# A minibinder for a YcfA family protein

The target was a YcfA family protein, or possibly one domain of it.

Target sequence: MNDYAPLIRRLLKEAGCVLVRQGRGDHEIWQSPITGLRITVDGKIKSRHTANAVLKRAGIRTKV

Starting binder sequence: QSLIEIARNFLSDVVKNVKKDIKNGKSAKDAIDKGFGKMRTFSQIHMPANIAQNFLDAEEPAYYKSGKLSADENIDEMEKIFSKMIKDYKAQQ

Nothing here was measured in a laboratory: every structure was computed, and each effect was judged from the predicted interface.

## Helix 3 and the target's arginines

The first design carried Ala52Arg, in helix 3 of the binder, where the alanine only grazed the target's Arg57. This mutation was expected to reduce affinity. The variant could not be placed reliably on the target, so its contacts were unknown. A long, positively charged side chain was probably a poor neighbor for the target's arginine.

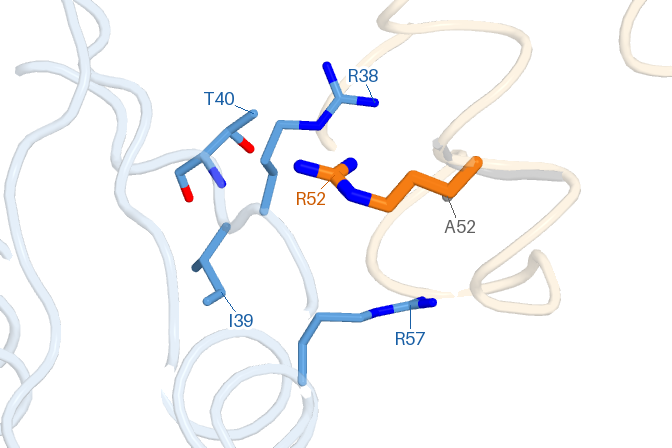
Ala52Arg overlaid on the earlier pose near target Arg38, Thr40 and Arg57, with the old side chain gray, the new one orange and target residues blue. Only one of the repeated predictions is pictured each time, with dashes for its possible hydrogen bonds; the text counts only contacts that most of the models share.

About a turn earlier in the same helix, Ala49Leu replaced an alanine that rested against the target's Leu37 and Arg57. Computed binding went down, and again no dependable arrangement emerged. A leucine might have seemed a natural partner for the target's Leu37, but its branched shape may have fitted this spot poorly.

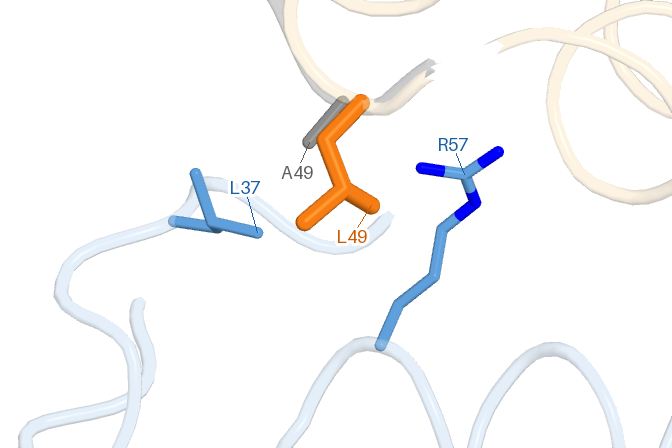
Ala49Leu beside target Leu37 and Arg57.

Glu59Tyr, farther along helix 3, exchanged a glutamate that formed a salt bridge with the target's Arg24 for an aromatic residue. It was predicted to be very harmful, leaving the binder's position uncertain. Tyrosine can lie against an arginine but cannot balance its charge, so the missing carboxylate was a likely cause.

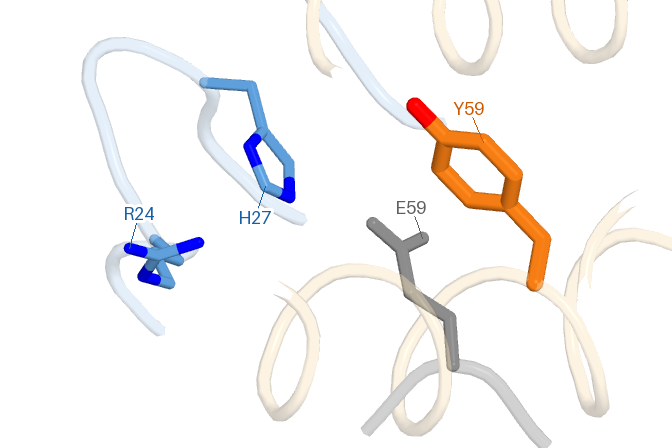
Glu59Tyr with target Arg24 and His27.

## The strand around the target's Thr40

The binder's Leu56, in helix 3, lay against the target's Thr40. Changing it with Leu56Trp was expected to enhance affinity. The tryptophan kept that contact and spread over the target's Ile29, Arg38 and Ile39, suggesting that its broad ring covered strand surface beyond the leucine's reach. Elsewhere, the binder's Asp57 gained a salt bridge to the target's Arg21, while Gln44 traded a backbone hydrogen bond to the target's Arg57 for packing. This design became the parent sequence.

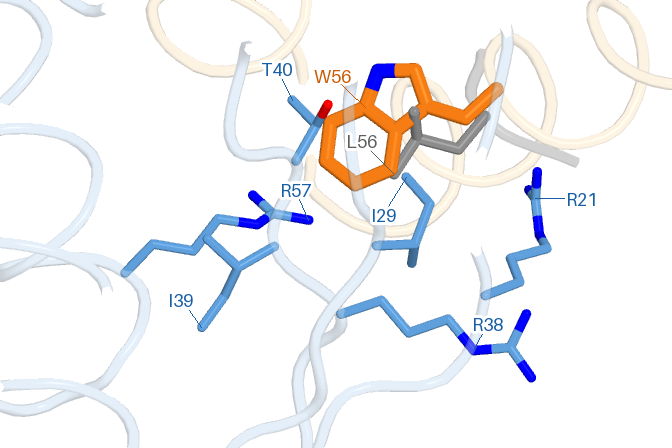
Leu56Trp among target Ile29, Arg38, Ile39 and Thr40.

The next design combined Gln44Phe + Ala49Glu + Gln53Glu. In the parent sequence, Gln44 of helix 2 hydrogen-bonded to the backbone of the target's Thr40 and leaned on Thr40 and Arg57. Ala49 lightly brushed the target's Leu37 and Arg57, and Gln53 of helix 3 hydrogen-bonded to the target's Arg57 and Arg38 backbone.

Computed binding fell sharply. Phe44 touched the target's Thr40, Ala53, Val54 and Arg57, Glu49 lay against Leu37 and Arg57, and Glu53 formed a salt bridge with Arg57. Both glutamines' hydrogen bonds to the target backbone were gone, however. Losing them may have outweighed the new contacts, although no single mutation could be blamed.

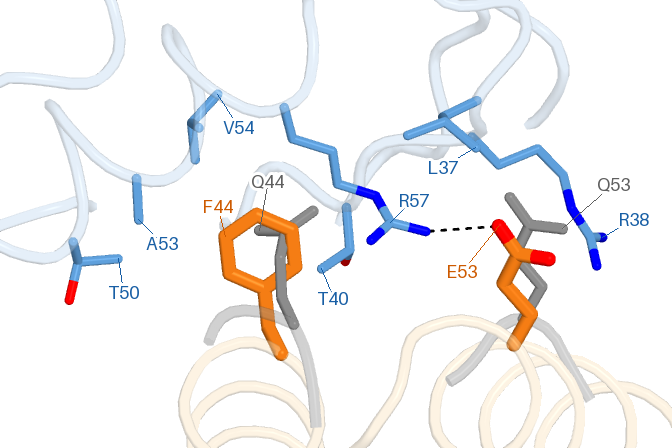
Gln44Phe and Gln53Glu with target Arg38, Thr40, Ala53, Val54 and Arg57.

## Helix 2 and the region around the target's Arg24

Thr41His altered a helix 2 residue that made only glancing contact with the target's Asp42 and Thr50. A large reduction in affinity was expected. The histidine settled against the target's Thr50 with no other change in contacts, which left so large an effect unexplained.

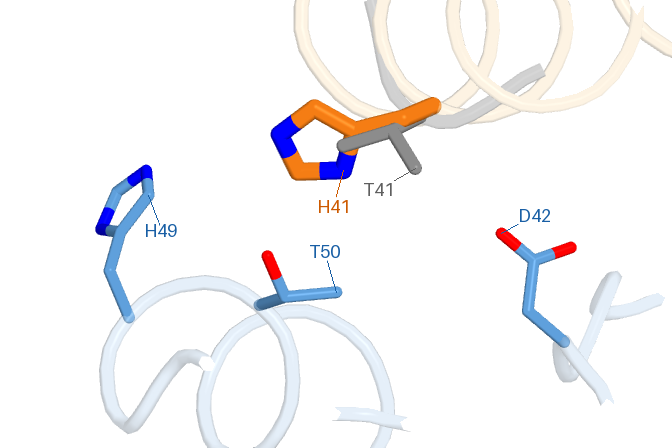
Thr41His near target Asp42, His49 and Thr50.

Arg40Tyr + Thr41His + Ser66Gln changed both helices. The binder's Arg40, in helix 2, had a salt bridge to the target's Asp42, a hydrogen bond to His27, and packing against His27 and Thr40. Thr41 skimmed the target's Asp42 and Thr50, while Ser66 in helix 3 just reached the target's Arg24.

Computed binding went up greatly, and this design became the parent sequence, retaining Trp56. Tyr40 gave up the salt bridge but still lay against the target's His27 and Thr40, and it now also met Arg24 and hydrogen-bonded to its backbone. Gln66 added packing and a hydrogen bond to that same arginine, and His41 rested on the target's Thr50. The binder's Asp33 exchanged its salt bridge with the target's Arg24 for packing and a hydrogen bond to the Gly25 backbone.

Enclosing the target's Arg24 more closely, while removing a positive charge from its vicinity, plausibly explained the gain. The credit belonged to the combination. Since Thr41His alone had been predicted to be very harmful, it was either carried by the other mutations or behaved differently beside them.

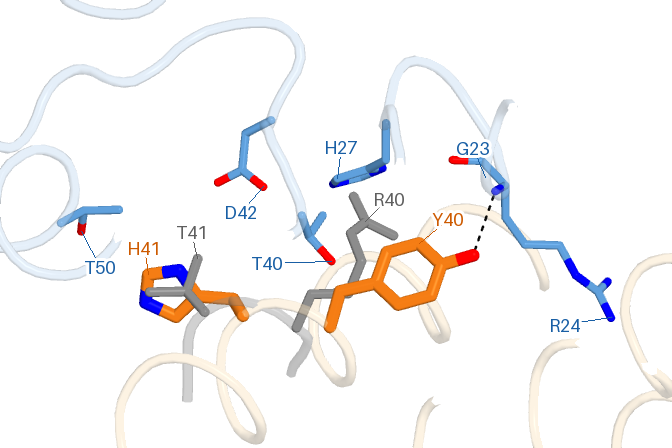
Arg40Tyr and Thr41His with target Arg24, His27, Thr40, Asp42 and Thr50.

## The patch around the target's Arg21

In the new parent sequence, the binder's Glu59 paired with the target's Arg21 instead of Arg24. Glu59Trp put a large ring in its place and was predicted to be very harmful. No trustworthy model of the complex resulted. As with tyrosine, an aromatic face apparently could not stand in for a negative charge between these arginines.

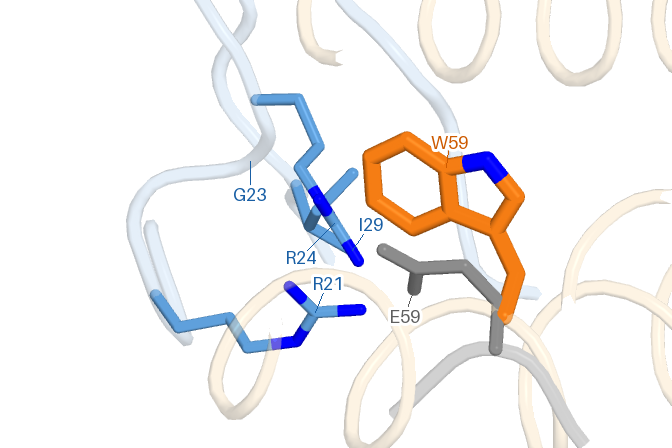
Glu59Trp overlaid on the earlier pose, with target Arg21, Gly23, Arg24 and Ile29.

Tyr40Glu + Asp57Gly + Glu59Ser replaced the tyrosine lying against the target's Arg24, His27 and Thr40, along with the helix 3 acids that paired with the target's Arg38 and Arg21, respectively. Computed binding dropped steeply, and the binder had no well-defined placement. Lost ring packing, lost salt bridges and a helix-weakening glycine could all have contributed, but this design could not separate them.

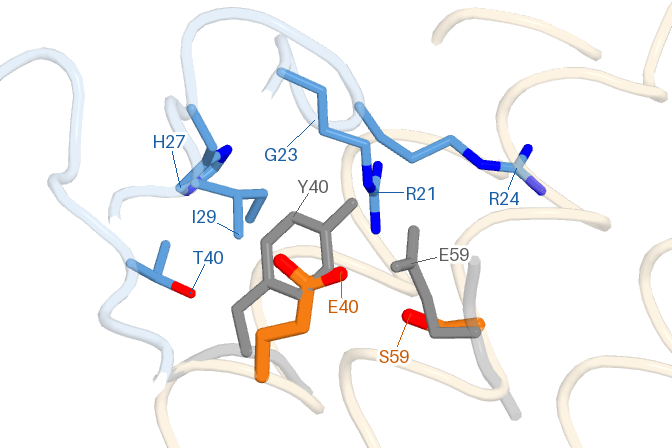
Tyr40Glu and Glu59Ser superimposed on the earlier pose, with target Arg21, Arg24, His27 and Thr40.

Tyr64Phe removed the hydroxyl from a helix 3 ring that leaned on the target's Arg21. The mutation was predicted to be harmless, though it brought no gain. Phenylalanine made the same contact, suggesting that the hydroxyl was dispensable. The binder's Ala49 and Glu60 lost their packing against the target's Arg57 and Arg21, respectively, at no evident cost. The parent sequence kept its tyrosine.

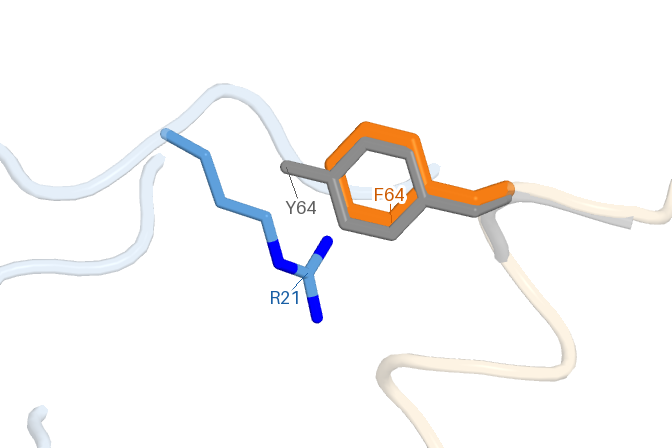
Tyr64Phe next to target Arg21.

With Glu59Leu, the glutamate paired with the target's Arg21 gave way to a nonpolar residue of similar size. Affinity was expected to fall greatly, and the complex could not be modelled with confidence. Because leucine fared as poorly as the aromatic residues, loss of charge offered a better common explanation than excess bulk.

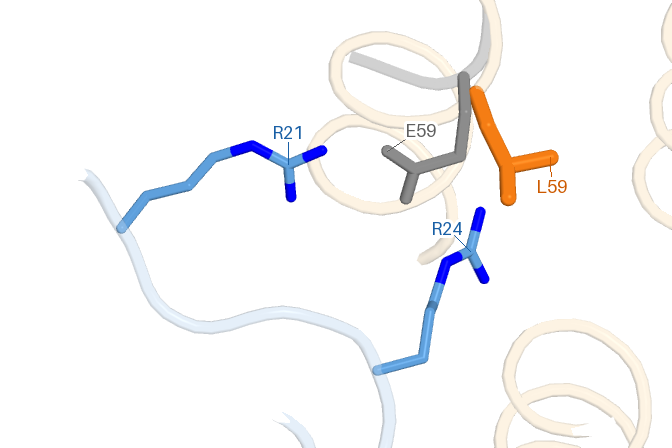
Glu59Leu laid over the earlier pose, with target Arg21 and Arg24.

Glu59Leu + Glu60Asp + Tyr64Val altered a cluster around the target's Arg21, which formed a salt bridge with Glu59 and lay against Glu60 and Tyr64. The combination was predicted to be very harmful and yielded no reliable binding geometry. Glu59Leu alone could account for that. The shorter side chains at positions 60 and 64 did not rescue it, and their own effects remained unknown.

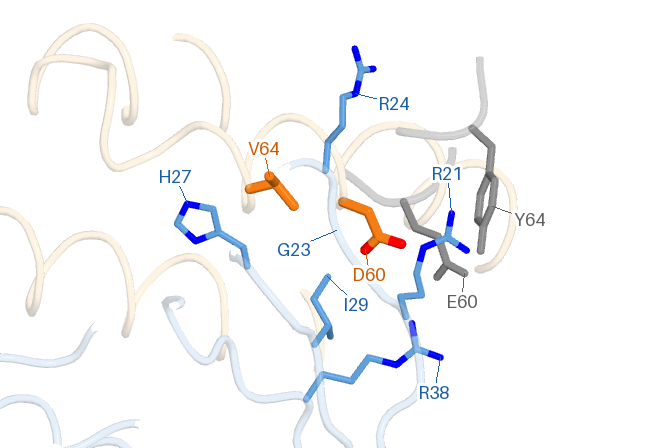
Glu60Asp and Tyr64Val with target Arg21, Gly23, Arg24 and Arg38.

## The connecting loop and the flanking helices

Pro48Ala fell in the loop between the binder's helices 2 and 3, where the proline had only a faint contact with the target's Arg57. Computed binding went down sharply, with no clear placement for the binder. So small a contact hardly explained the result. The rigid proline may instead have shaped the loop, positioning the neighboring Met47 for its backbone hydrogen bond to the target's Arg57.

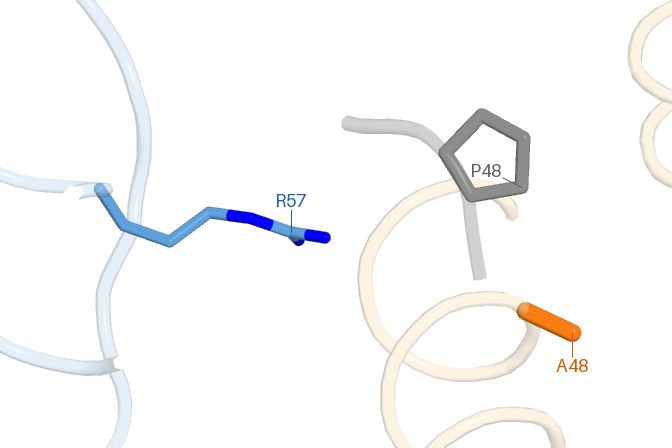
Pro48Ala overlaid on the earlier pose beside target Arg57.

Ala49Asp put an acid in place of the alanine nestled against the target's Leu37 and Arg57. This was expected to reduce affinity. The aspartate did form a salt bridge with the target's Arg57 and still touched Leu37. However, the binder's Gln44 and Met47 lost their backbone hydrogen bonds to that arginine, and Gln53 lost a hydrogen bond to the target's Arg38. The new charge pair seemed to come at the expense of an existing network.

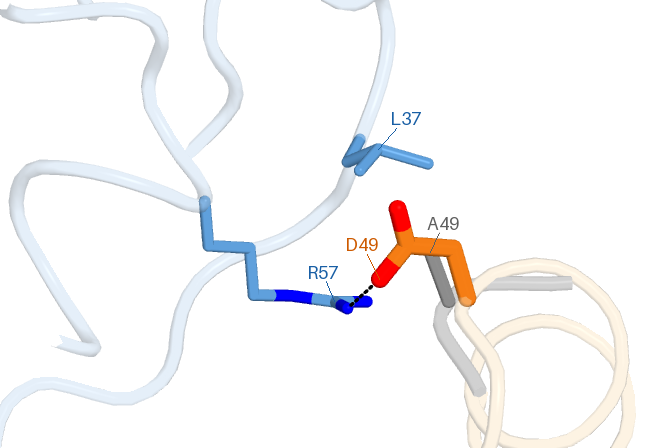
Ala49Asp with target Leu37 and Arg57.

Another design carried Phe36Met + Ile45Met + Ala49Glu. In helix 2, Phe36 lay against the target's Arg24, and Ile45 was at the fringe of the target's His49, Thr50 and Ala53. Ala49 met the target's Leu37 and Arg57. Computed binding was essentially unchanged, so the parent sequence was kept.

Met36 preserved the contact with the target's Arg24, Met45 rested on His49 and Ala53, and Glu49 touched only Leu37. The binder's Asp33 regained its salt bridge to the target's Arg24, while Met47 lost its hydrogen bond to Arg57. Gains and losses may have cancelled, so none of these mutations could be called neutral alone.

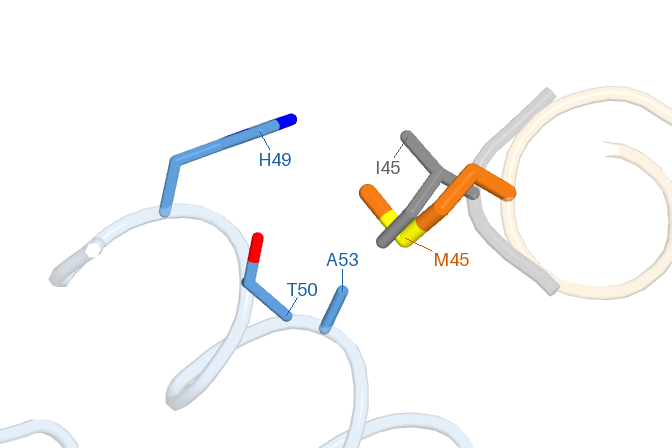
Ile45Met near target His49, Thr50 and Ala53.

Gln53Met replaced a helix 3 glutamine that touched the target's Leu37 and Arg38 and hydrogen-bonded to both the backbone and side chain of Arg38. The mutation was predicted to be very harmful. Methionine kept the packing but none of the hydrogen bonds, and the backbone bonds from the binder's Gln44 and Met47 to the target's Arg57 also disappeared. The glutamine's amide probably helped hold this end of the interface in register.

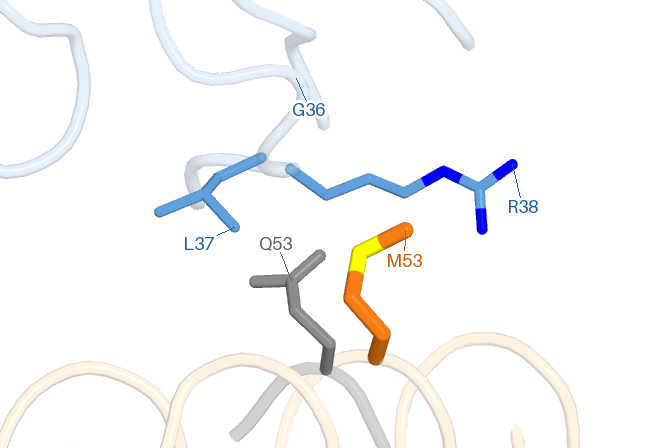
Gln53Met with target Gly36, Leu37 and Arg38.

Farther along helix 3, Glu60Trp replaced a glutamate that lay against the target's Arg21. A steep loss of affinity was expected, and the binder's placement was unresolved. That packing had vanished harmlessly in the Tyr64Phe design, so the likelier causes were the ring's bulk or the loss of negative charge near the target's arginines.

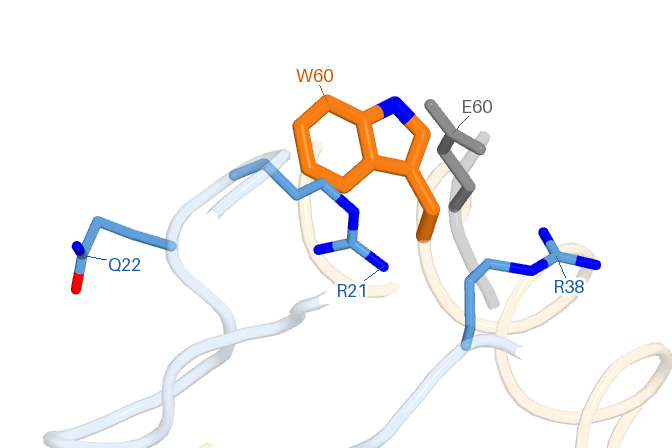
Glu60Trp superimposed on the earlier pose, with target Arg21, Gln22 and Arg38.

## What the target wants from a binder

The best design carried Arg40Tyr + Thr41His + Leu56Trp + Ser66Gln. Its interface was modelled with confidence, and its predicted binding was far stronger than that of the starting binder.

Final binder sequence: QSLIEIARNFLSDVVKNVKKDIKNGKSAKDAIDKGFGKMYHFSQIHMPANIAQNFWDAEEPAYYKQGKLSADENIDEMEKIFSKMIKDYKAQQ

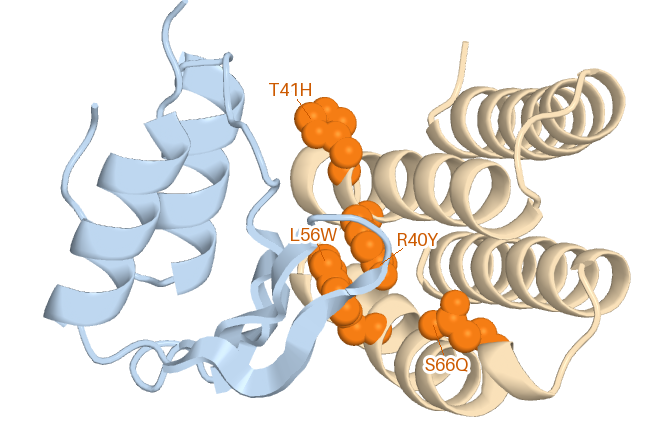
The final complex, with the target pale blue, the binder pale orange and the side chains that differ from the start shown as orange spheres.

The predictions favored a large aromatic residue at binder position 56, covering the target's Ile29, Arg38 and Thr40. They also favored Tyr40 and Gln66 around the target's Arg24, though these were supported only as a set with His41. The binder's Asp33, Phe36 and Tyr63 completed the surroundings of that arginine.

Facing the target's Arg21 and Arg38, the predictions favored keeping the acids, most clearly Glu59 and also Glu60. The binder's Asp57 supplied a salt bridge but was never changed alone. Position 64 accepted either tyrosine or phenylalanine. At the other end, the models favored glutamine at position 53, and less certainly at 44, for hydrogen bonds to the target backbone, together with Pro48 in the loop and alanine at 49 and 52.

The changes to avoid, according to the predictions, were nonpolar or aromatic replacements for Glu59, tryptophan at 60, arginine at 52, leucine or aspartate at 49, and histidine at 41 on its own. Near the target's Arg38 and Arg57, new packing or salt bridges gave no predicted benefit in designs that also gave up the hydrogen bonds of the binder's Gln53.